Reshaping a minibinder against Hacavirus RNase H1

The starting design is a 63-residue minibinder that lays two helices against a largely helical face of its target, RNase H1 from Hacavirus. Every structure and binding outcome described here is computed, not measured.

Target sequence: MTYLVLKTDASVRYGEIIGLGYALERVNEDGTQEEVLFKECEETTLNDTSDEQRVINEAEYLAIVYGVRRTLDEIRDDESLEIRCDNNEVVRAVQGQRTVGTFEAQSVHQLLSDVDWRIERMSRRFNSVADSLSKQASRDKVR

Starting binder sequence: DLERVEIRIGRTENVIKALIESIEKMIKDPEGYSDSEFQNAVNILKEEIEKLISLLKEEKRLQ

This is the structural model for those sequences.
């Protein structure tokens, strides 16, 4: 039996350029990695850039939504999903304990309605792959 | 294979349905959502529709 681990992060450059990073791995019950399914990044922009913390949180929500959409391409019927993100406010909001970025948090629940899933906070030190992917996506736009 | 493509079609259809429901909520309560949230939902819906079209073409090719 295996489960999936989705790691996400986001970066914001110049207040408006958003890099989304998301990586998925299949993990054996004993915690060993069975397979890396994807490491992807995506670039986008936000229209409402008046509050830096809100922009950062919105970007992190989007990284989770995009990662979840890609996870649905790979997940098996008998697998559960663990989402890992280093932003406590985002984790709590997606868990249903706070309302931040209401569309995106609602979308995660709707997208995963048939999936056994949870979200946990992960230290930034352990989220280096997703962080690097998000920074790669945002840097390509600086030109 | 054909079975895998059909599973992905079903999941993509469910994602599209969920996004339409979210957009309907935004239309009914426009002050409760930002322009960015609406744009994100529409952009993602477009991407999922394009994915569905691609999957339907692949299903036909495998039949």
């Amino acid at each position: 039996m295996t489960y999936l681990v989705l790691k996400t992060d986001a970066s914001v450059r110049y207040g408006e350029i958003i890099g989304l990073g998301y990586a998925l791995e299949r993990v054996n019950e004993d915690g060993t990695q069975e397979e890396v399914l994807f490491k992807e990044c995506e670039e986008t922009t936000l229209n409402d850039t008046s509050d830096e913390q809100r922009v950062i949180n919105e970007a992190e929500y989007l990284a989770i939504v995009y990662g979840v959409r890609r996870t649905l391409d790979e997940i098996r019927d008998d697998e559960s999903l663990e989402i890992r993100c280093d932003n406590n406010e985002v984790v709590r909001a997606v868990q249903g304990q706070r309302t931040v970025g209401t569309f995106e948090a609602q979308s995660v629940h709707q997208l995963l309605s048939d999936v056994d899933w949870r979200i946990e906070r992960m230290s930034r030190r352990f989220n280096s792959v997703a962080d690097s992917l998000s920074k790669q996506a945002s840097r390509d736009k600086v030109r | 294979d054909l079975e895998r493509v059909e599973i992905r079609i079903g999941r993509t259809e469910n994602v599209i349905k969920a996004l339409i429901e979210s957009i309907e909520k935004m239309i009914k309560d426009p002050e409760g959502y930002s322009d960015s949230e609406f744009q994100n939902a529409v952009n993602i819906l477009k991407e999922e529709i394009e994915k569905l079209i691609s999957l339907l073409k692949e299903e036909k090719r495998l039949q």

The target's F103 sits between the two binder helices, surrounded by L19, S22 and M26 from the first and E37 and A41 from the second. Further along, binder I44 rests against target Y66 and R69, and binder E47 and E48 form salt bridges with that arginine. Binder R8 and K51 pair with target D73, while binder R11 reaches the target backbone at L72 and I75.

How does a mutant with L19I, E21D and N43T compare with the starting design in predicted affinity?

Result: It is predicted to outperform the start. In the binder's first helix, I19 lies against target F103 as leucine did, and the shorter D21 gives up a faint contact with target Q110. In the second helix, T43 just grazes target Y66, where asparagine had no lasting partner. These small shifts do not explain the gain or single out one swap. All three carry forward into the reference, meaning the best design so far, from which each new mutant is made.

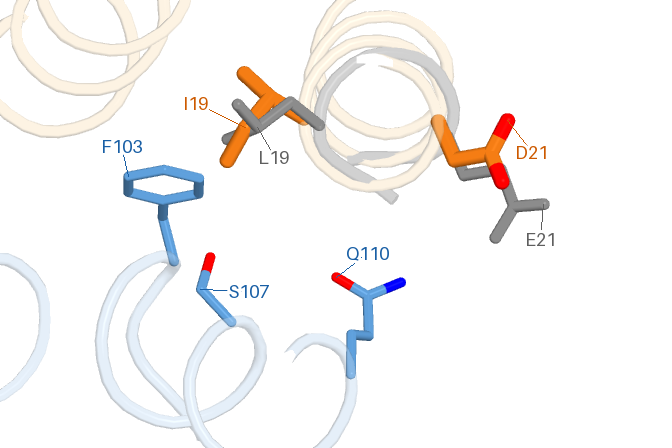
L19I and E21D near target F103, S107 and Q110, with old side chains in gray, new ones in orange and target residues in blue. Each close-up shows one of several predicted models, with close polar atoms joined by dashes; the text follows the consensus of the predictions, so the two can differ.

Which way does predicted affinity move with S22V?

Result: Upward. Serine at this first-helix position touched target F103 and hydrogen-bonded to target Q110. Valine cannot make that side-chain bond, but it fits against target F103, Q106 and Q110, which suggests that nonpolar surface is worth more here. Elsewhere, binder A18 and Y33 gain contact with target Q110 and T102 respectively, and binder R8 loses its salt bridge. S22V joins the reference.

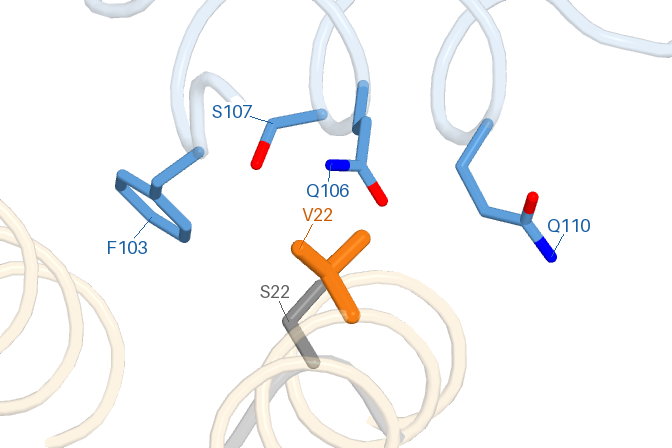
S22V beside target F103, Q106, S107 and Q110.

Do Y33F, I44K and E48S together improve predicted binding?

Result: No, they make it far worse, and the mutant cannot be placed reliably on the target. In the reference, the binder's loop residue Y33 hydrogen-bonds to target Q106, I44 nestles among target Y66, R69 and F103, and E48 pairs with target R69. The swaps remove a hydroxyl, put a positive charge beside that arginine and take away one of its acidic partners. Any of these could contribute, and none is kept.

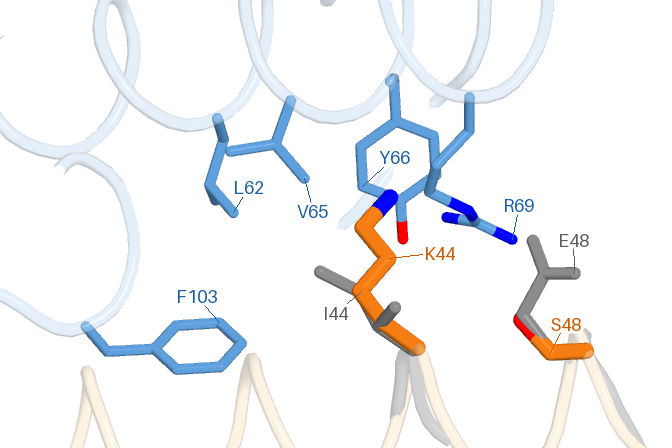
I44K and E48S laid onto the reference pose, with target L62, V65, Y66, R69 and F103.

How does the mutant with R8L and Q39H measure up in computed affinity?

Result: It comes out ahead of the reference. Binder R8 had only a glancing contact with target D73, whereas leucine settles against it. In the second helix, H39 touches target N47 more lightly than glutamine did. Binder R4 gains a hydrogen bond to the target's D73 backbone and binder I19 reaches target L111, although binder Y33 leaves target G101 and T102. A better-seated first helix may account for the gain, but the swaps are not tested separately. Both carry forward.

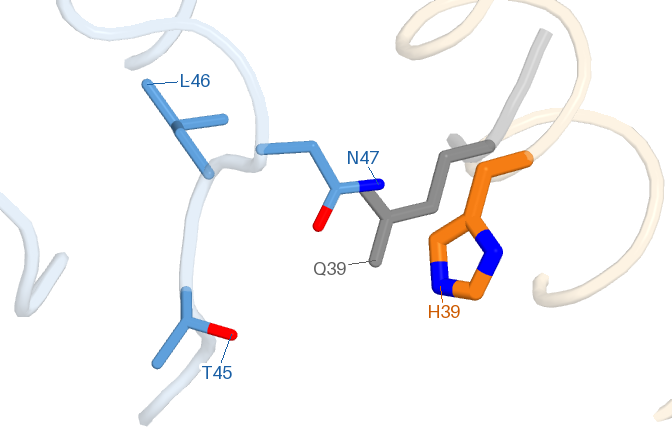
Q39H beside target T45, L46 and N47.

In which direction does R11K take the modelled affinity?

Result: Steeply downward, with no dependable bound structure. In the reference, R11 in the binder's first helix hydrogen-bonds to the target backbone at L72, D73 and I75. Lysine keeps the charge but replaces arginine's broad, branched tip with a single amino group. Charge alone therefore seems insufficient, at least with these neighbours. The reference keeps R11.

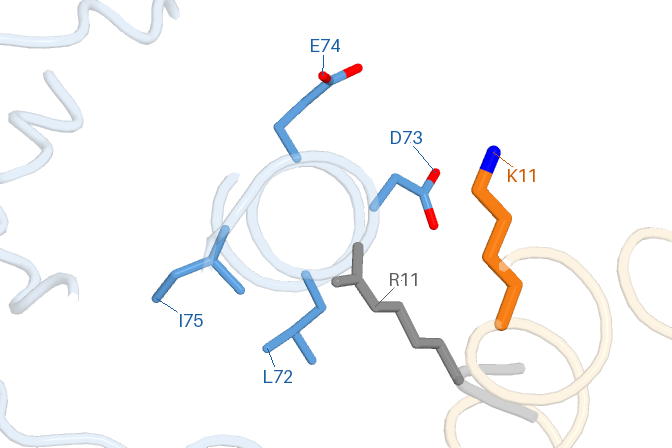
R11K laid onto the reference pose, with target L72, D73, E74 and I75.

Does I19Y strengthen predicted binding?

Result: No, it weakens it greatly. Binder I19 lies against target F103 and L111, both hydrophobic. Tyrosine keeps the F103 contact and adds a hydrogen bond to target S107, but loses L111. Binder A18 also parts from target Q110 and L111, and binder R11 loses its bond to target D73, while binder S36 picks up target D48. The large ring probably shifts the first helix out of its seat, at a cost the new contacts cannot repay. I19 stays.

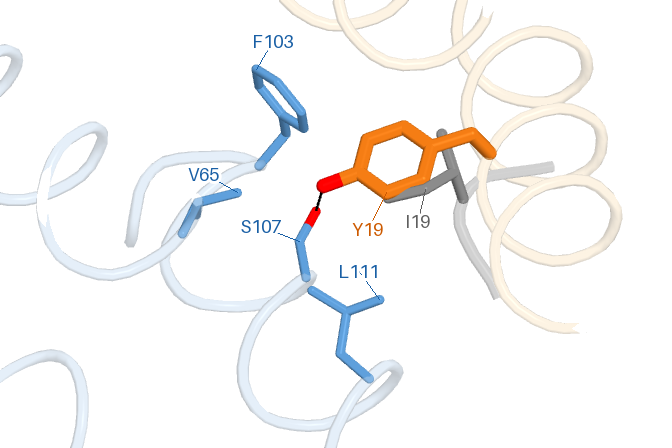
I19Y among target V65, F103, S107 and L111.

Where does a mutant with A18L and H39L stand in predicted affinity?

Result: It falls far short of the reference. Binder A18 fits against target Q110 and L111, while the larger leucine retains only L111. Binder I19 loses target F103 and L111, and binder D21 loses a hydrogen bond it has by now formed with target Q110. On the other side of the ledger, binder L39 meets target N47 more fully than histidine did, and binder Y33 regains target T102. Crowding at position 18 is a plausible cause, though it is not isolated. Neither swap is kept.

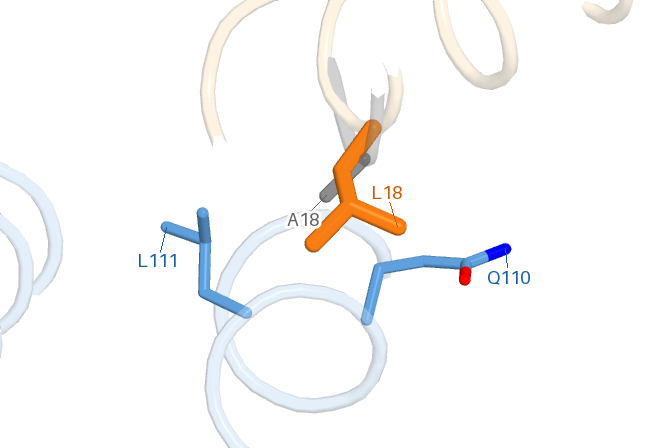
A18L beside target Q110 and L111.

Which way does computed affinity go with R4G, I19E and E37R?

Result: Far downward, and no trustworthy pose emerges. Glycine removes the binder side chain that bonded to the target's D73 backbone. Glutamate at 19 brings a charge to the hydrophobic patch of target F103 and L111. Binder E37 touches target T102 and F103 and accepts a hydrogen bond from the F103 backbone, a role arginine's side chain cannot fill, even if its charge might suit nearby target E104. Each swap could do harm, and all are dropped.

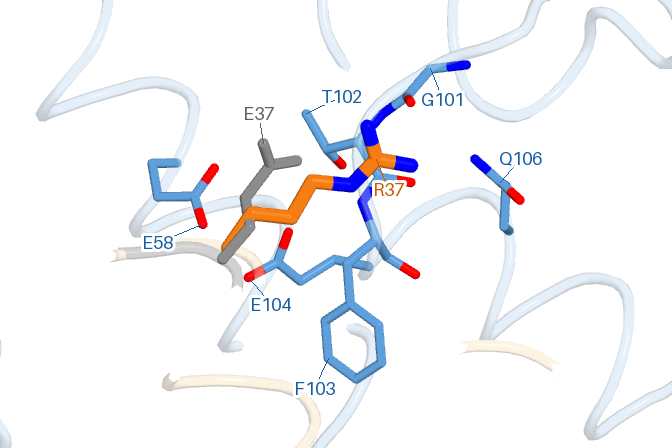
E37R laid onto the reference pose, with target E58, G101, T102, F103, E104 and Q106.

Is binding expected to improve with R11L?

Result: No, it is expected to be much worse, and the binder's placement becomes uncertain. A leucine side chain has no hydrogen-bond donor to offer the target backbone at L72, D73 and I75. Losing arginine's bonds there likely frees this end of the first helix. The reference is unchanged.

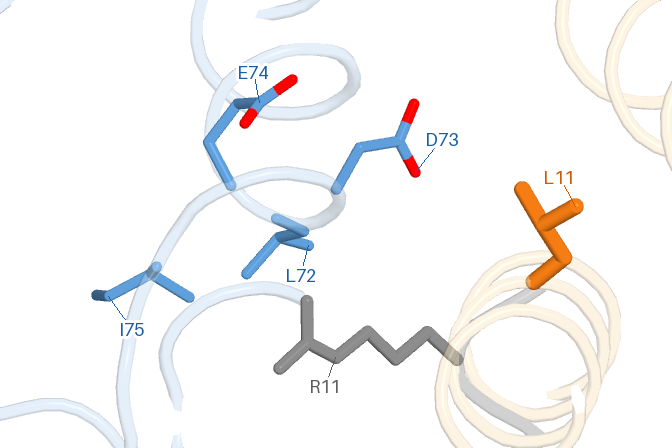
R11L laid onto the reference pose, with target L72, D73, E74 and I75.

How does a mutant with I19L, M26F and H39N compare in modelled affinity?

Result: It trails the reference by a wide margin. Binder L19 keeps target F103 but not L111. Binder F26 makes no lasting contact where methionine touched target F103, and binder N39 loses histidine's slight contact with target N47. Binder N40 comes away from F103 as well. Thinner packing around the target's hydrophobic residues may be the cause, so a bigger nonpolar side chain is no guarantee of more contact. These swaps are set aside.

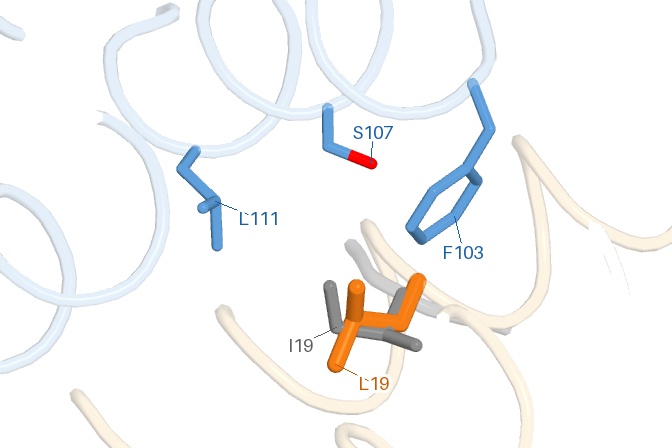
I19L beside target F103, S107 and L111.

Where do M26Y, E37H and E48K send the predicted affinity?

Result: Sharply downward, leaving no reliable model of the complex. In the reference, binder M26 and E37 both touch target F103, and E37 also bonds to its backbone. Rings may fit poorly in place of these flexible side chains. E48K meanwhile puts a like charge where the binder had a salt bridge to target R69. The effects cannot be separated, and the reference stands.

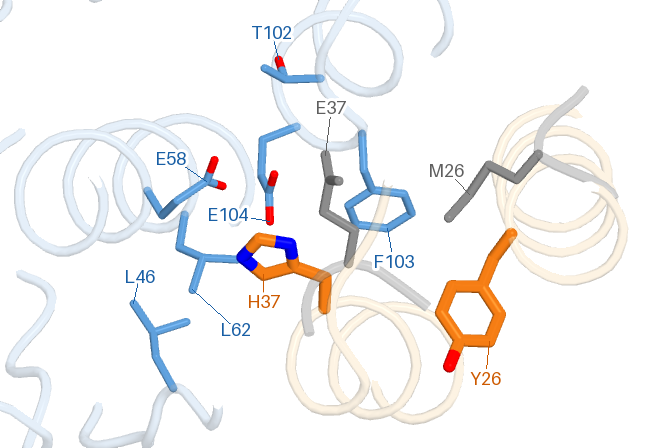
E37H and M26Y with target L46, E58, L62, T102, F103 and E104.

Do R11D, I44F and E48D improve computed binding?

Result: No, they make it far worse, with no convincing bound arrangement. Aspartate at binder position 11 cannot donate arginine's hydrogen bonds to the target backbone. Phenylalanine may be too bulky for the space binder I44 fills by target Y66, R69 and F103. Binder D48 keeps its charge but has less reach toward target R69. These remain possible explanations, and none of the swaps is retained.

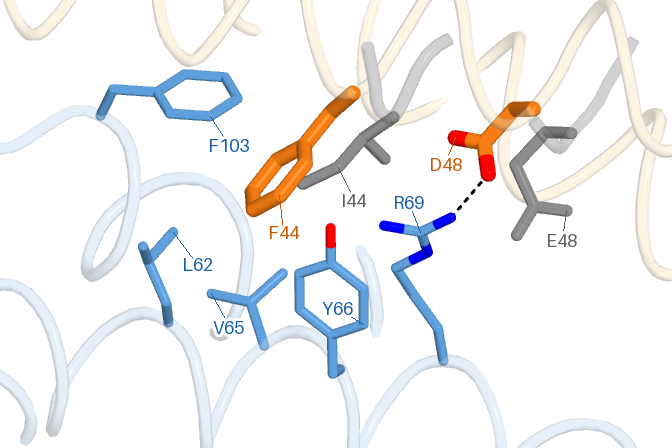
I44F and E48D with target L62, V65, Y66, R69 and F103.

How does the combination of R11K, K25I and E37D fare in predicted affinity?

Result: It lands far below the reference, and its pose is unresolved. Binder K25 only brushed target Q106 and Q110, while shortening binder E37 could strain its bond to the target's F103 backbone. However, R11K alone already causes a large predicted loss in this reference, so the mutant says little about the other two swaps. All three are left behind.

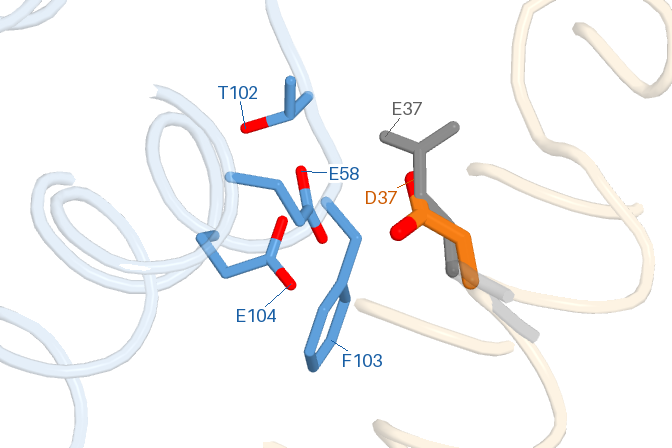
E37D laid onto the reference pose, with target E58, T102, F103 and E104.

Which direction does modelled affinity take with R11K, V15A and K28A?

Result: Upward. Binder K11 bonds to the target backbone at L72 and I75, though not at D73. One helical turn away, A15 only skims target L111, which valine sat against, and position 28 has no lasting target contact before or after. Binder H39 moves closer to target N47, and binder E37 loses its packing against target T102.

The contacts do not explain the gain. Since R11K alone is strongly disfavored, one or both alanines apparently change its setting, perhaps because the smaller A15 lets the helix settle differently. All three swaps enter the reference.

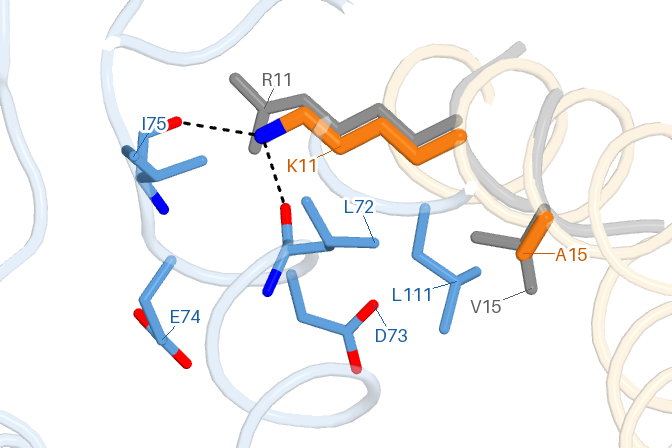
R11K and V15A with target L72, D73, E74, I75 and L111.

Do K11R, V22S and E37T help predicted binding?

Result: No, they hurt it badly. The restored binder R11 touches target L72 and I75, bonds to the L72 backbone and forms a salt bridge with target D77. Binder S22, however, keeps only F103 of valine's three target partners. Binder T37 still touches target F103, but bonds to target E58 in place of the T102 and F103 backbone. Binder R4, I19 and D21 also lose contacts with target E74, L111 and Q110 respectively. The losses seem to outweigh the additions, and the reference holds.

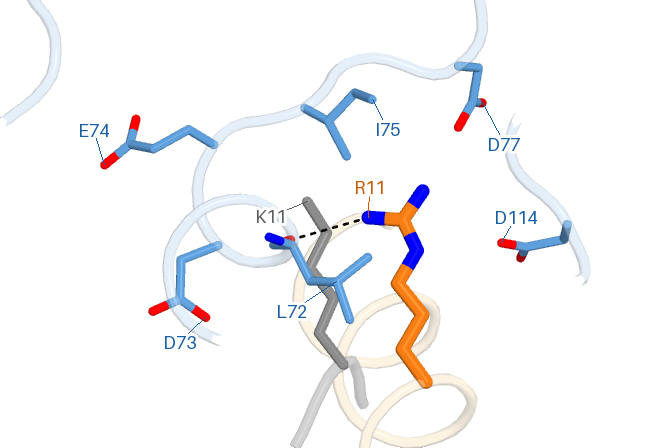
K11R with target L72, D73, E74, I75, D77 and D114.

How does a mutant with V22S and E37S compare in computed affinity?

Result: It falls short of the reference. Binder S22 touches target F103 and Q106 and hydrogen-bonds to Q106 and S107, but lacks valine's contact with Q110. Binder S37 bonds to the target backbone at F103 only, where glutamate also reached T102. Binder K25 gains target Q106, while binder I19 and D21 lose target L111 and Q110 respectively. New hydrogen bonds apparently do not make up for the lost contacts, in keeping with the earlier result for S22V alone, though E37S may share the cost. Neither swap is kept.

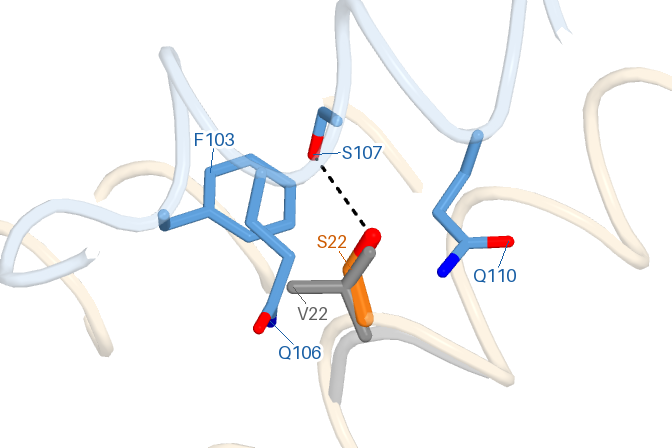
V22S beside target F103, Q106, S107 and Q110.

The best design overall is the reference that took in R11K, V15A and K28A. It differs from the start by R8L, R11K, V15A, L19I, E21D, S22V, K28A, Q39H and N43T. It is predicted to bind far better than the start, and its interface is modelled with confidence.

Final binder sequence: DLERVEILIGKTENAIKAIIDVIEKMIADPEGYSDSEFHNAVTILKEEIEKLISLLKEEKRLQ

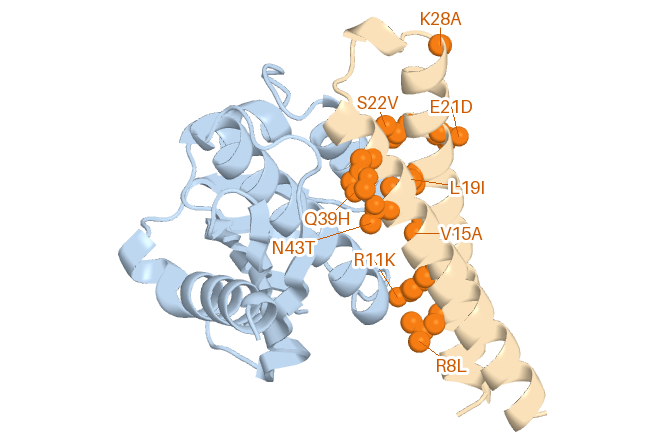
The whole final complex, with the target in pale blue, the binder in pale orange and side chains that differ from the start as orange spheres.

Against this target, the predictions favor close nonpolar packing around F103, Q110 and L111, supplied by binder A18, I19, V22, M26, A41 and I44. The clearest evidence comes from single swaps, which favor valine over serine at 22 and isoleucine over tyrosine at 19.

Around that core, the favored designs keep polar anchors. Binder E37 accepts backbone hydrogen bonds at target T102 and F103, and binder N40 bonds to target E58 and E104. The binder's glutamates at 47 and 48 pair with target R69, and its K51 with target D73. Binder position 11 appears to need a long, positively charged donor for the target backbone at L72 and I75, either arginine or, in the company of A15 and A28, lysine.

The predictions argue against a nonpolar side chain at binder position 11 and against trading snug packing for an extra hydrogen bond. With less certainty, because those swaps come in groups, they also disfavor added bulk at 18, 26 or 44, charge at 19 or 44, and replacement of the glutamates at 37 and 48.